# Side-chain changes in a minibinder designed against a Lacibacter lipocalin-like protein

The target is a lipocalin-like protein from Lacibacter, and the sequence used may represent one domain of it. The site lies mostly on β-strands, where aromatic and other nonpolar side chains sit beside several charged ones.

Target sequence: MKKLTQLKSHLLFAVLFSVTIASCKKDTTQTAKNIQGLWVGTIGNSSSSGVPYSLAIKSDGKITFEGYAGNVYHFGVGTWTLSANTFTANVTTMYGISSNVGVQQRLTATFNPSNGTLTNGTYVNVNPANDNGTFAVTKVY

The binder is a helical miniprotein of 67 residues.

Starting sequence: SEDVRDIMELISRRIIERAKKLKPGLRKKFLKKLREIMEEAEATDDEKEINKLARELFDLLEEAMKQ

Co-folded model of the target and the binder:
């Protein structure tokens, strides 16, 4: 109902706000790339590779993932931390193939704030502790 | 419950993507059921009901993928 009116207002003000954005670079710290956002790529182990995988890293320490294997989507949730340049997340599969529901994984990777990359992505299954592998993702936004 | 609602949004997008590849009658059926589930989820704060609806939504996606 209100969208049409708001859309017009947002369009007009977008041009006016461009000048003020230039001043936002006065932030006092060196500006590192933000780890938060959508990361898309693949996950796998020695038996399966190139499985489509994505992570949504959020501002409140929350993370969601999505994977696609065997014509079934898998979705899960968890938490993340960044300590120095070490990204760590603990995730649980909530929806997917029934044998995967409830599976917990620990993700680790190295975050490079200068170019906004995650490298050396690994996962281990924690419950059950029966699998490990790698992931590779690139930030989309 | 915020986590479950976030996953419901992801599932709904995959249902929409899949439905676009289905015949018009079948597409309309899936999108109608999707809309009903999401409207029910928006109308409640009951965690048990939200979890039930999320399960139904995932089942709808699996059914769409089998078409």
């Amino acid at each position: 109902m209100k969208k049409l009116t708001q859309l017009k207002s947002h369009l007009l003000f977008a041009v006016l706000f461009s000048v003020t954005i230039a001043s936002c670079k006065k932030d006092t710290t060196q500006t590192a790339k933000n780890i938060q956002g959508l990361w898309v790529g693949t996950i796998g182990n020695s038996s399966s590779s190139g499985v489509p995988y994505s992570l949504a890293i959020k501002s409140d320490g929350k993370i969601t993932f999505e994977g696609y294997a065997g014509n079934v989507y898998h979705f899960g949730v968890g938490t993340w931390t960044l300590s120095a340049n070490t990204f760590t997340a603990n995730v649980t599969t909530m929806y997917g193939i029934s044998s995967n529901v409830g599976v917990q994984q620990r993700l680790t990777a190295t975050f490079n704030p200068s170019n906004g990359t995650l490298t050396n992505g690994t996962y281990v299954n924690v419950n059950p502790a029966n699998d490990n592998g790698t992931f590779a993702v690139t930030k989309v936004y | 419950s915020e986590d479950v609602r976030d996953i419901m949004e992801l599932i709904s997008r995959r249902i929409i993507e899949r439905a676009k590849k289905l015949k018009p009658g079948l597409r309309k059926k899936f999108l109608k059921k999707l809309r009903e589930i999401m409207e029910e989820a928006e109308a409640t704060d009951d965690e048990k009901e939200i979890n039930k609806l999320a399960r139904e939504l995932f089942d709808l996606l699996e059914e769409a993928m089998k078409q």

All structures here are predicted, and every effect comes from comparing computed interfaces, not from measurement.

Initially, binder helix 1 places Ile7, Leu10 and Ile11 against target Phe75. Its Asp3, Asp6 and Arg14 form salt bridges with target Lys62, Lys58 and Glu66, respectively. Helix 3 lays Ala54, Arg55, Phe58, Leu61 and Met65 along a target surface that includes Tyr95, Phe75, Tyr73 and Tyr68. Each variant is made from, and compared with, the best design so far, called the working design. All mutations are in the binder.

1. Mutating aspartate 6 to glutamine and isoleucine 7 to phenylalanine makes predicted binding much weaker. The salt bridge from position 6 to target Lys58 becomes a hydrogen bond. Phe7 keeps the isoleucine's partners and adds target Thr64, but the binder shifts and its Asp3 leaves target Val77. The lost charge, the bulky ring or both could be responsible.

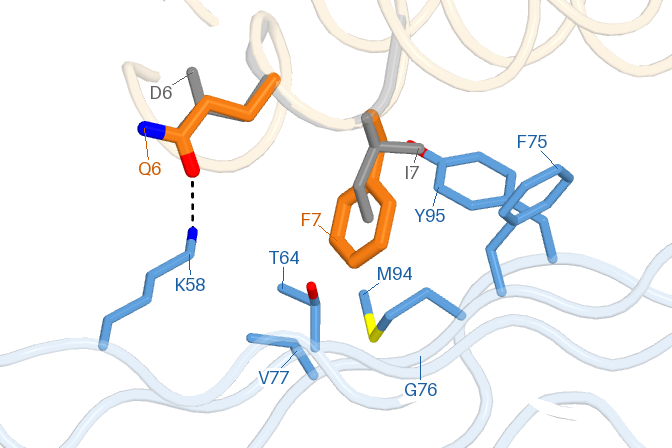
Aspartate 6 to glutamine and isoleucine 7 to phenylalanine, with old side chains gray, new ones orange, and target residues including Lys58 and Phe75 blue. Here and below, any dashes link polar atoms that lie close in one sampled model; a bond that most other predictions lack is treated as absent in the text.

2. On changing phenylalanine 58 to glutamine, the modelled interface deteriorates sharply. The helix 3 ring rests against target Phe75, Tyr95 and Gly96, whereas glutamine finds no lasting partner and the binder sits differently. A polar amide is probably a poor substitute for a broad nonpolar face among these aromatic residues.

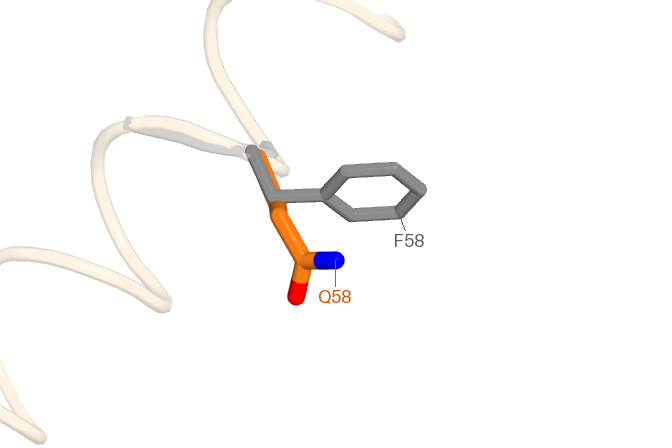
Phenylalanine 58 to glutamine, with the old binder superimposed on the new pose.

3. The variant with glutamate 39 to aspartate and glutamate 42 to aspartate comes out ahead in the prediction and becomes the working design. Both helix 2 side chains shorten and keep their charge, with no persistent target contact before or after. Elsewhere, binder Glu2 replaces Asp3 in the salt bridge to target Lys62, an exchange that does not clearly explain the gain.

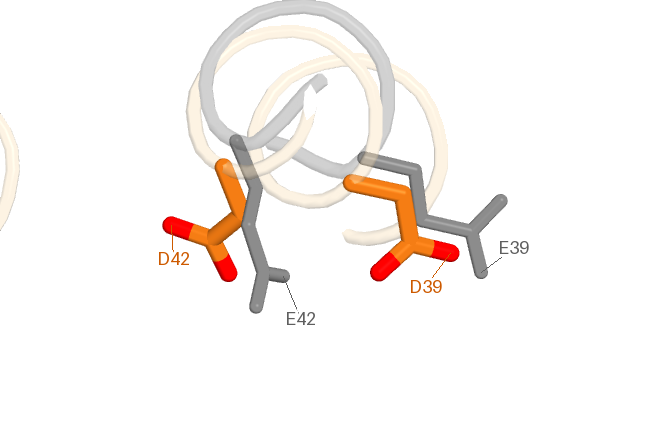
Glutamates 39 and 42 to aspartate, with no target residue near enough to draw.

4. Together, isoleucine 7 to leucine and lysine 20 to proline are predicted to impair binding. Leu7 retains the existing contacts and also reaches target Met94, while position 20 stays off the interface. Proline lacks a backbone hydrogen-bond donor and may disturb helix 1, but its effect cannot be separated from that of leucine's different shape.

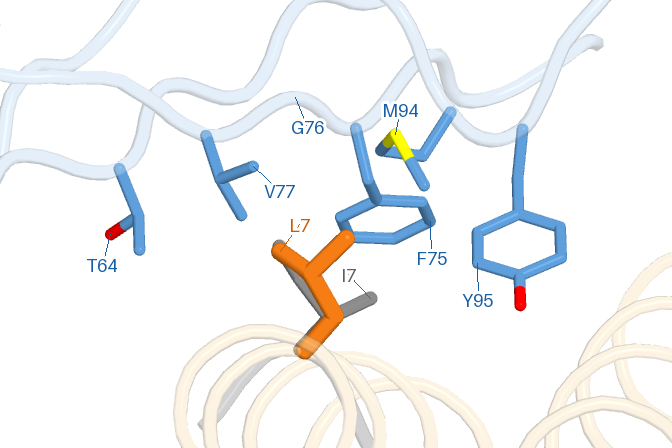
Isoleucine 7 to leucine, near target Phe75, Val77, Met94 and Tyr95.

5. Combining arginine 14 to methionine with asparagine 51 to glutamine gives a variant that underperforms badly in silico. Binder Arg14 pairs with target Glu66 and lies against target Tyr73, while binder Asn51 only grazes target Tyr95. The variant cannot be placed reliably on the target. Loss of the salt bridge is a plausible cause, although neither mutation is tested alone.

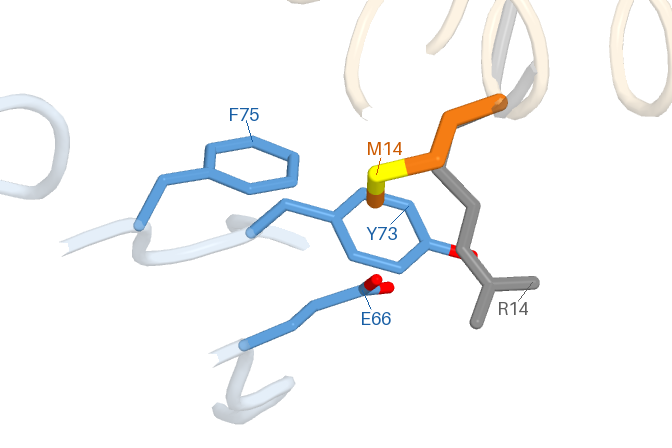
Arginine 14 to methionine, overlaid on the earlier pose beside target Glu66, Tyr73 and Phe75.

6. Predicted binding is far weaker with alanine 54 to glutamate and glutamate 62 to alanine. In the working design, Ala54 sits against target Tyr95, and Glu62 brushes target Val72 and Tyr73. The variant has no dependable binding arrangement. A larger, charged residue may fit poorly beside the target's Tyr95 ring, though the change at binder position 62 could also contribute.

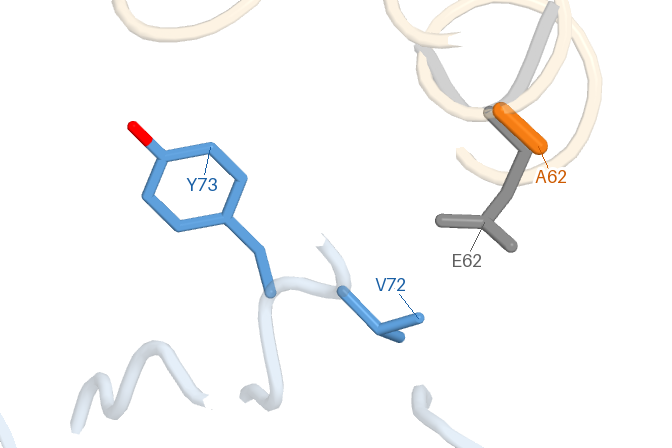
Glutamate 62 to alanine, overlaid on the earlier pose beside target Val72 and Tyr73.

7. With alanine 54 to glycine, the modelled interface improves, and the mutation is carried forward. Removing the methyl group leaves position 54 in only faint contact with target Tyr95, while binder Ile11 now packs against that ring. Glycine usually costs helix stability, but here the extra room may let the tyrosine settle against helix 1.

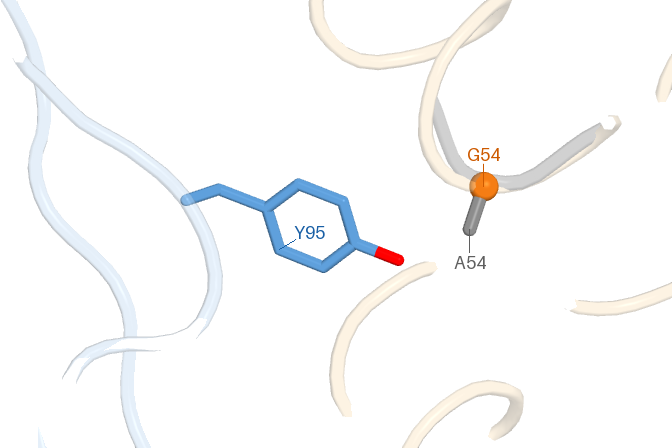
Alanine 54 to glycine beside target Tyr95, with the old binder superimposed on the new pose.

8. Changing glutamate 40 to alanine leaves predicted binding about the same, and the mutation is not kept. Neither side chain engages the target from this helix 2 position, so the charge seems to matter little to the interface.

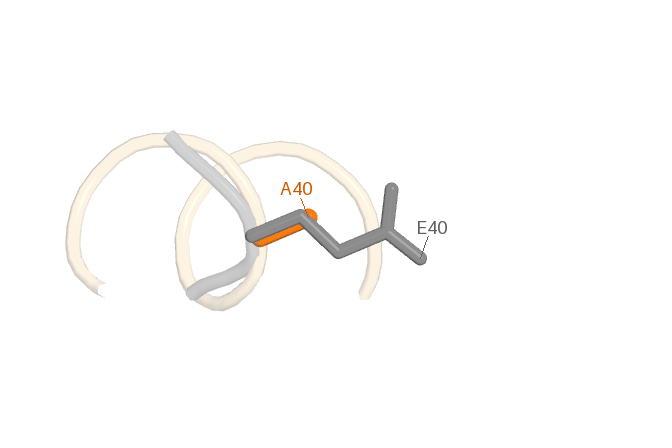
Glutamate 40 to alanine, with no target residue near enough to draw.

9. Leucine 61 to phenylalanine comes out far behind in the prediction. The helix 3 leucine fits against target Tyr73 and Phe75, and with phenylalanine the binder's placement becomes uncertain. Both residues are hydrophobic, so the larger, flatter ring probably does not suit the available space.

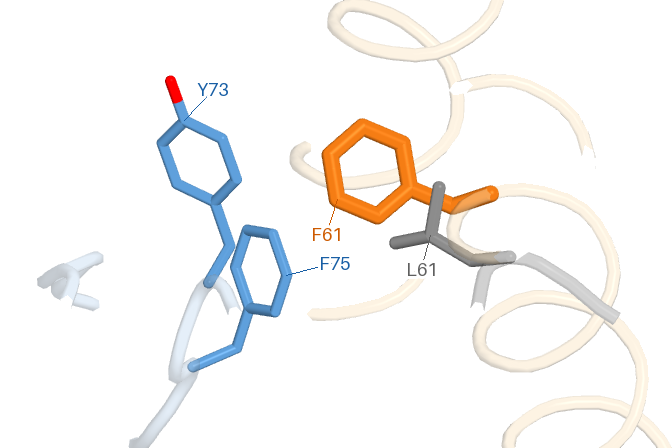
Leucine 61 to phenylalanine, beside target Tyr73 and Phe75.

10. A variant carrying aspartate 39 to asparagine and alanine 43 to valine is roughly level with the working design in silico and is set aside. It removes a charge and adds nonpolar bulk on helix 2, but neither position holds a steady target contact in either design.

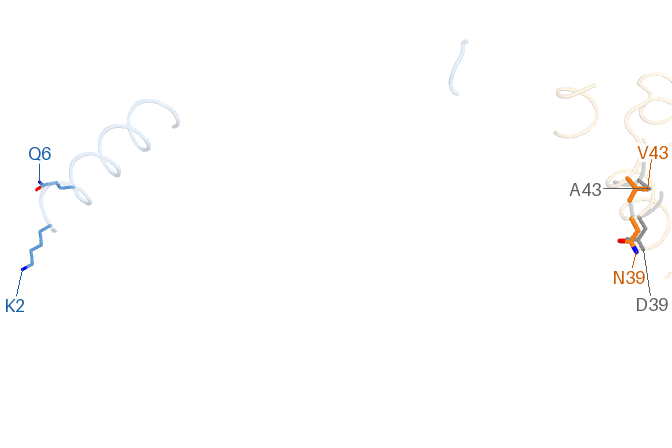
Aspartate 39 to asparagine and alanine 43 to valine, with target Lys2 and Gln6.

11. The modelled interface deteriorates with isoleucine 7 to methionine and glutamate 62 to valine. Met7 adds contacts with target Gly76 and Met94, and binder Asp3 also reaches target Met94. Binder position 62 loses its light touch on target Val72. Methionine's flexibility or valine's low helix propensity might outweigh the broader contact.

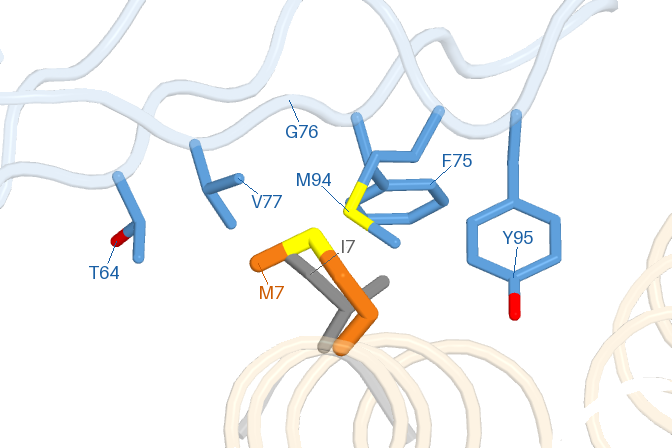
Isoleucine 7 to methionine, near target Phe75, Gly76, Met94 and Tyr95.

12. Aspartate 42 to serine is predicted to make little difference to binding, so the aspartate stays. It only skims target Gln6, and serine has no regular contact at all, which suggests that this peripheral interaction contributes little.

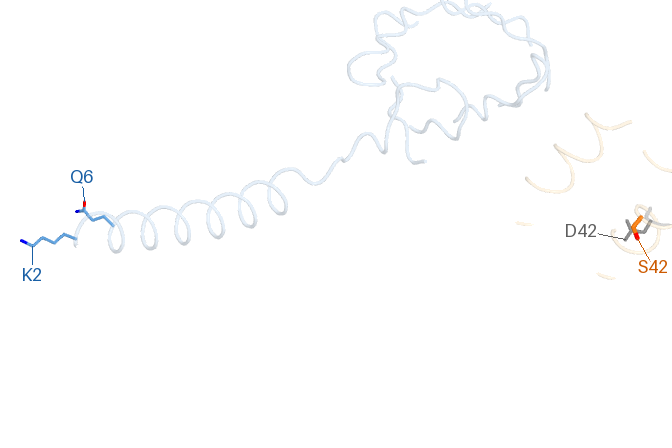
Aspartate 42 to serine, with target Lys2 and Gln6.

13. Mutating isoleucine 11 to leucine is predicted to impair binding severely. From helix 1, isoleucine contacts both target Phe75 and Tyr95, but leucine keeps only the phenylalanine. The lost contact is the one that appears with binder Gly54. Since these side chains are isomers, the position of the branch seems to determine whether both rings can be reached.

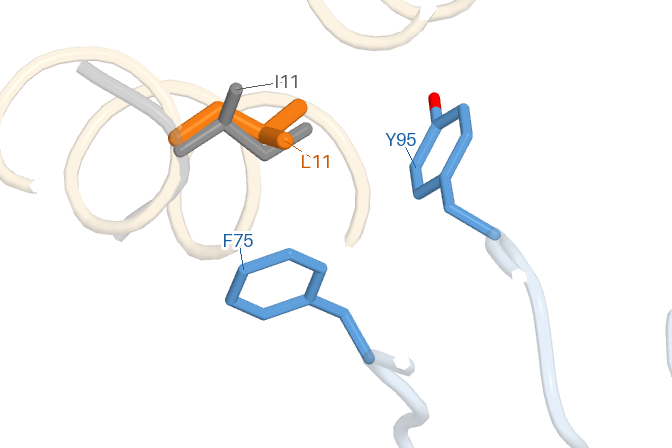
Isoleucine 11 to leucine, beside target Phe75 and Tyr95.

14. Leucine 10 to histidine with arginine 14 to tyrosine underperforms by a wide margin in silico. His10 leaves target Phe75 and hydrogen-bonds to target Glu66. Tyr14 lies against target Tyr73 and Phe75 but offers the glutamate a hydrogen bond in place of a salt bridge. Binder Arg55 gains contact with target Tyr95, while binder Ile7, Ile11 and Met65 lose target Thr64, Tyr95 and Tyr68, respectively. The new interactions apparently cannot make up for the lost charge pair and packing.

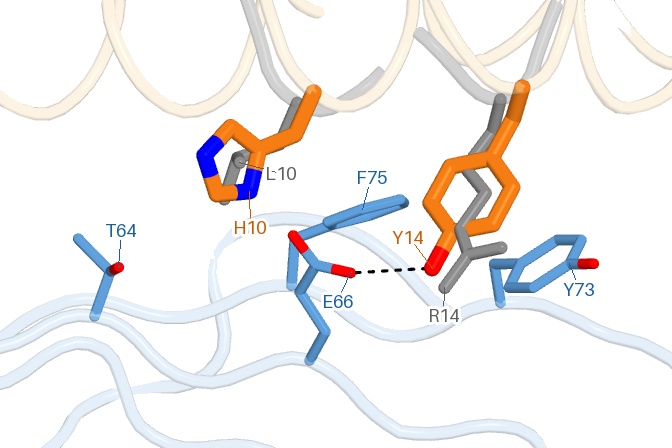
Leucine 10 to histidine and arginine 14 to tyrosine, near target Glu66, Tyr73 and Phe75.

15. Predicted binding is stronger with isoleucine 16 to arginine and arginine 55 to glutamine, and both enter the working design. Position 16 remains off the interface, and position 55 lightly touches target Tyr95 before and after. Arginine may suit an outward-facing site on helix 1 better than isoleucine, but the contacts do not explain the gain, and neither mutation can be credited alone.

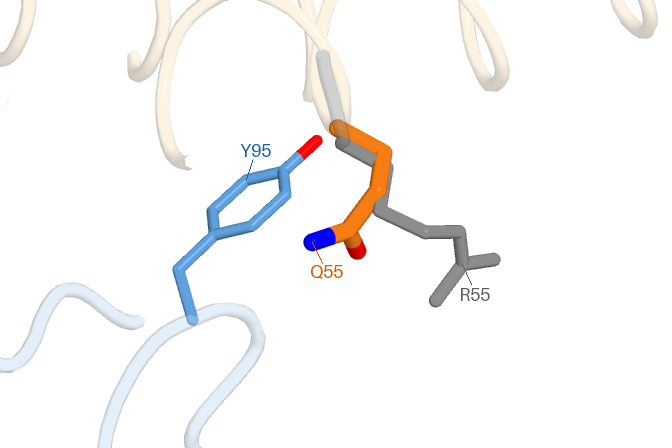
Arginine 55 to glutamine, beside target Tyr95.

16. The pairing of leucine 10 to tyrosine and asparagine 51 to histidine comes out behind in the prediction. Tyr10 still meets target Phe75, and His51 remains marginal, brushing target Met94 as well as Tyr95. Binder Ile7 trades target Thr64 for Met94, and binder Glu2 gains a salt bridge to target Lys62. The larger residue at position 10 may nudge helix 1, although the histidine's share is unknown.

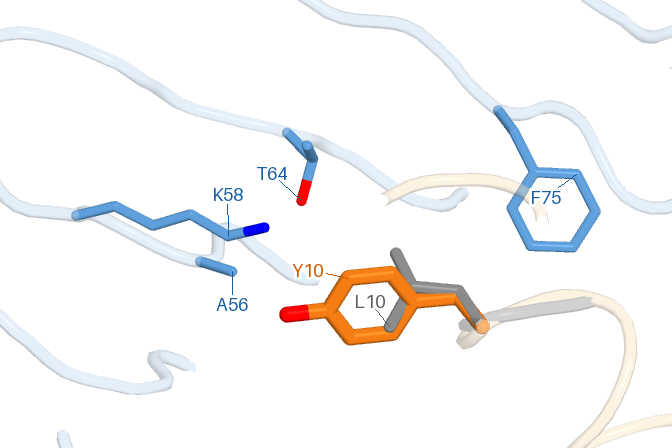
Leucine 10 to tyrosine near target Lys58, Thr64 and Phe75, with the old binder superimposed on the new pose.

17. With isoleucine 7 to serine and phenylalanine 58 to leucine, the modelled interface deteriorates greatly. Both original residues press against target Phe75 and Tyr95, from different helices, and the variant yields no trustworthy docked structure. Shrinking both side chains, and making one polar, probably strips too much nonpolar surface from the centre of the interface.

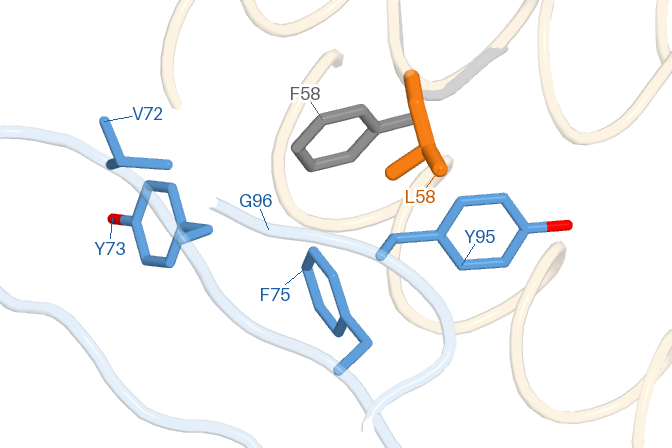
Phenylalanine 58 to leucine, overlaid on the earlier pose near target Phe75, Tyr95 and Gly96.

18. Valine 4 to phenylalanine weakens predicted binding. Near the start of helix 1, valine makes only glancing contact with target Met94 and Tyr95, whereas phenylalanine packs against the methionine. The contacts do not account for the decline, but they show that added packing need not help.

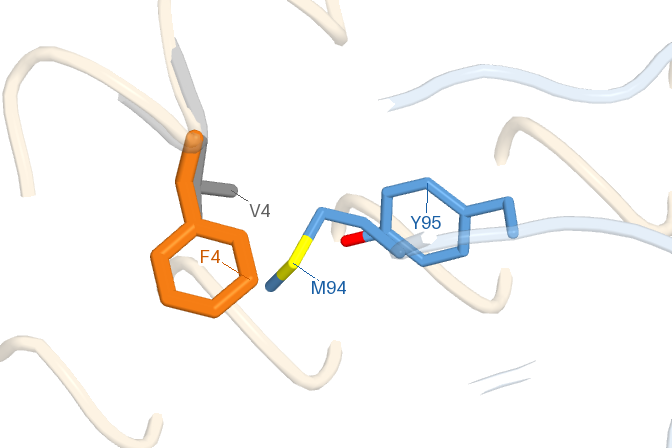
Valine 4 to phenylalanine, beside target Met94 and Tyr95.

19. Isoleucine 7 to valine comes out about even in the prediction, and isoleucine is retained. Valine keeps target Phe75 and Tyr95 while giving up target Thr64, Gly76 and Val77, and binder Arg14 gains contact with target Phe75. The aromatic partners therefore seem to matter most here, and a smaller β-branched residue still reaches them.

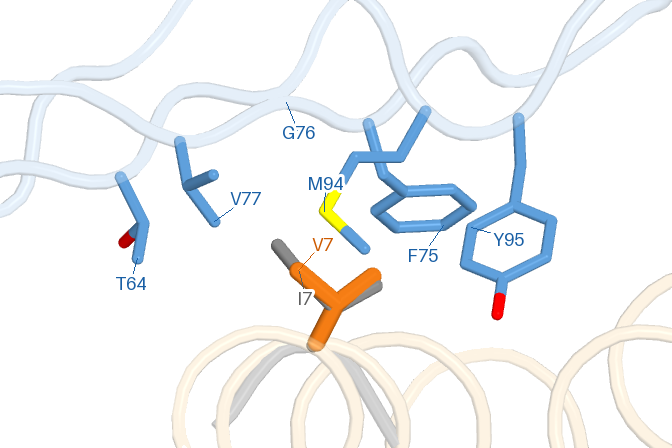
Isoleucine 7 to valine, near target Thr64, Phe75, Val77 and Tyr95.

The best design overall is variant 15, which far outperforms the starting design in silico and has a confidently predicted interface. It carries isoleucine 16 to arginine, glutamate 39 to aspartate, glutamate 42 to aspartate, alanine 54 to glycine and arginine 55 to glutamine.

Final sequence: SEDVRDIMELISRRIRERAKKLKPGLRKKFLKKLREIMDEADATDDEKEINKLGQELFDLLEEAMKQ

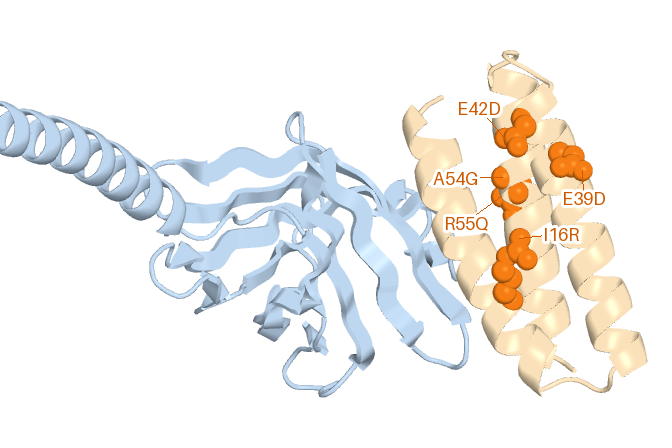
The final complex, with the target pale blue, the binder pale orange and side chains that differ from the start as orange spheres.

The predictions favor a closely fitted nonpolar face over target Tyr73, Phe75 and Tyr95, supplied by binder Ile7, Leu10, Ile11, Phe58, Leu61 and Met65. Single mutations support isoleucine over leucine at 11, phenylalanine over glutamine at 58, and leucine over phenylalanine at 61. Position 7 accepts either β-branched isoleucine or valine. Glycine is preferred at 54, probably because it leaves room for target Tyr95. Support for Leu10 comes from paired mutations, and Met65 is untested.

Around this face, the predictions favor complementary charges, with binder Asp3 and Asp6 facing target Lys62 and Lys58, and binder Arg14 facing target Glu66. Every variant that removes the charge at 6 or 14 falls far behind, although each carries a second mutation. Helix 2 tolerates the substitutions tried. The models argue against new aromatic bulk at binder positions 4 and 61, and perhaps at 7 and 10, and against polar residues within the nonpolar face. Preserving side-chain shape around the target's rings appears to count for more than adding contacts.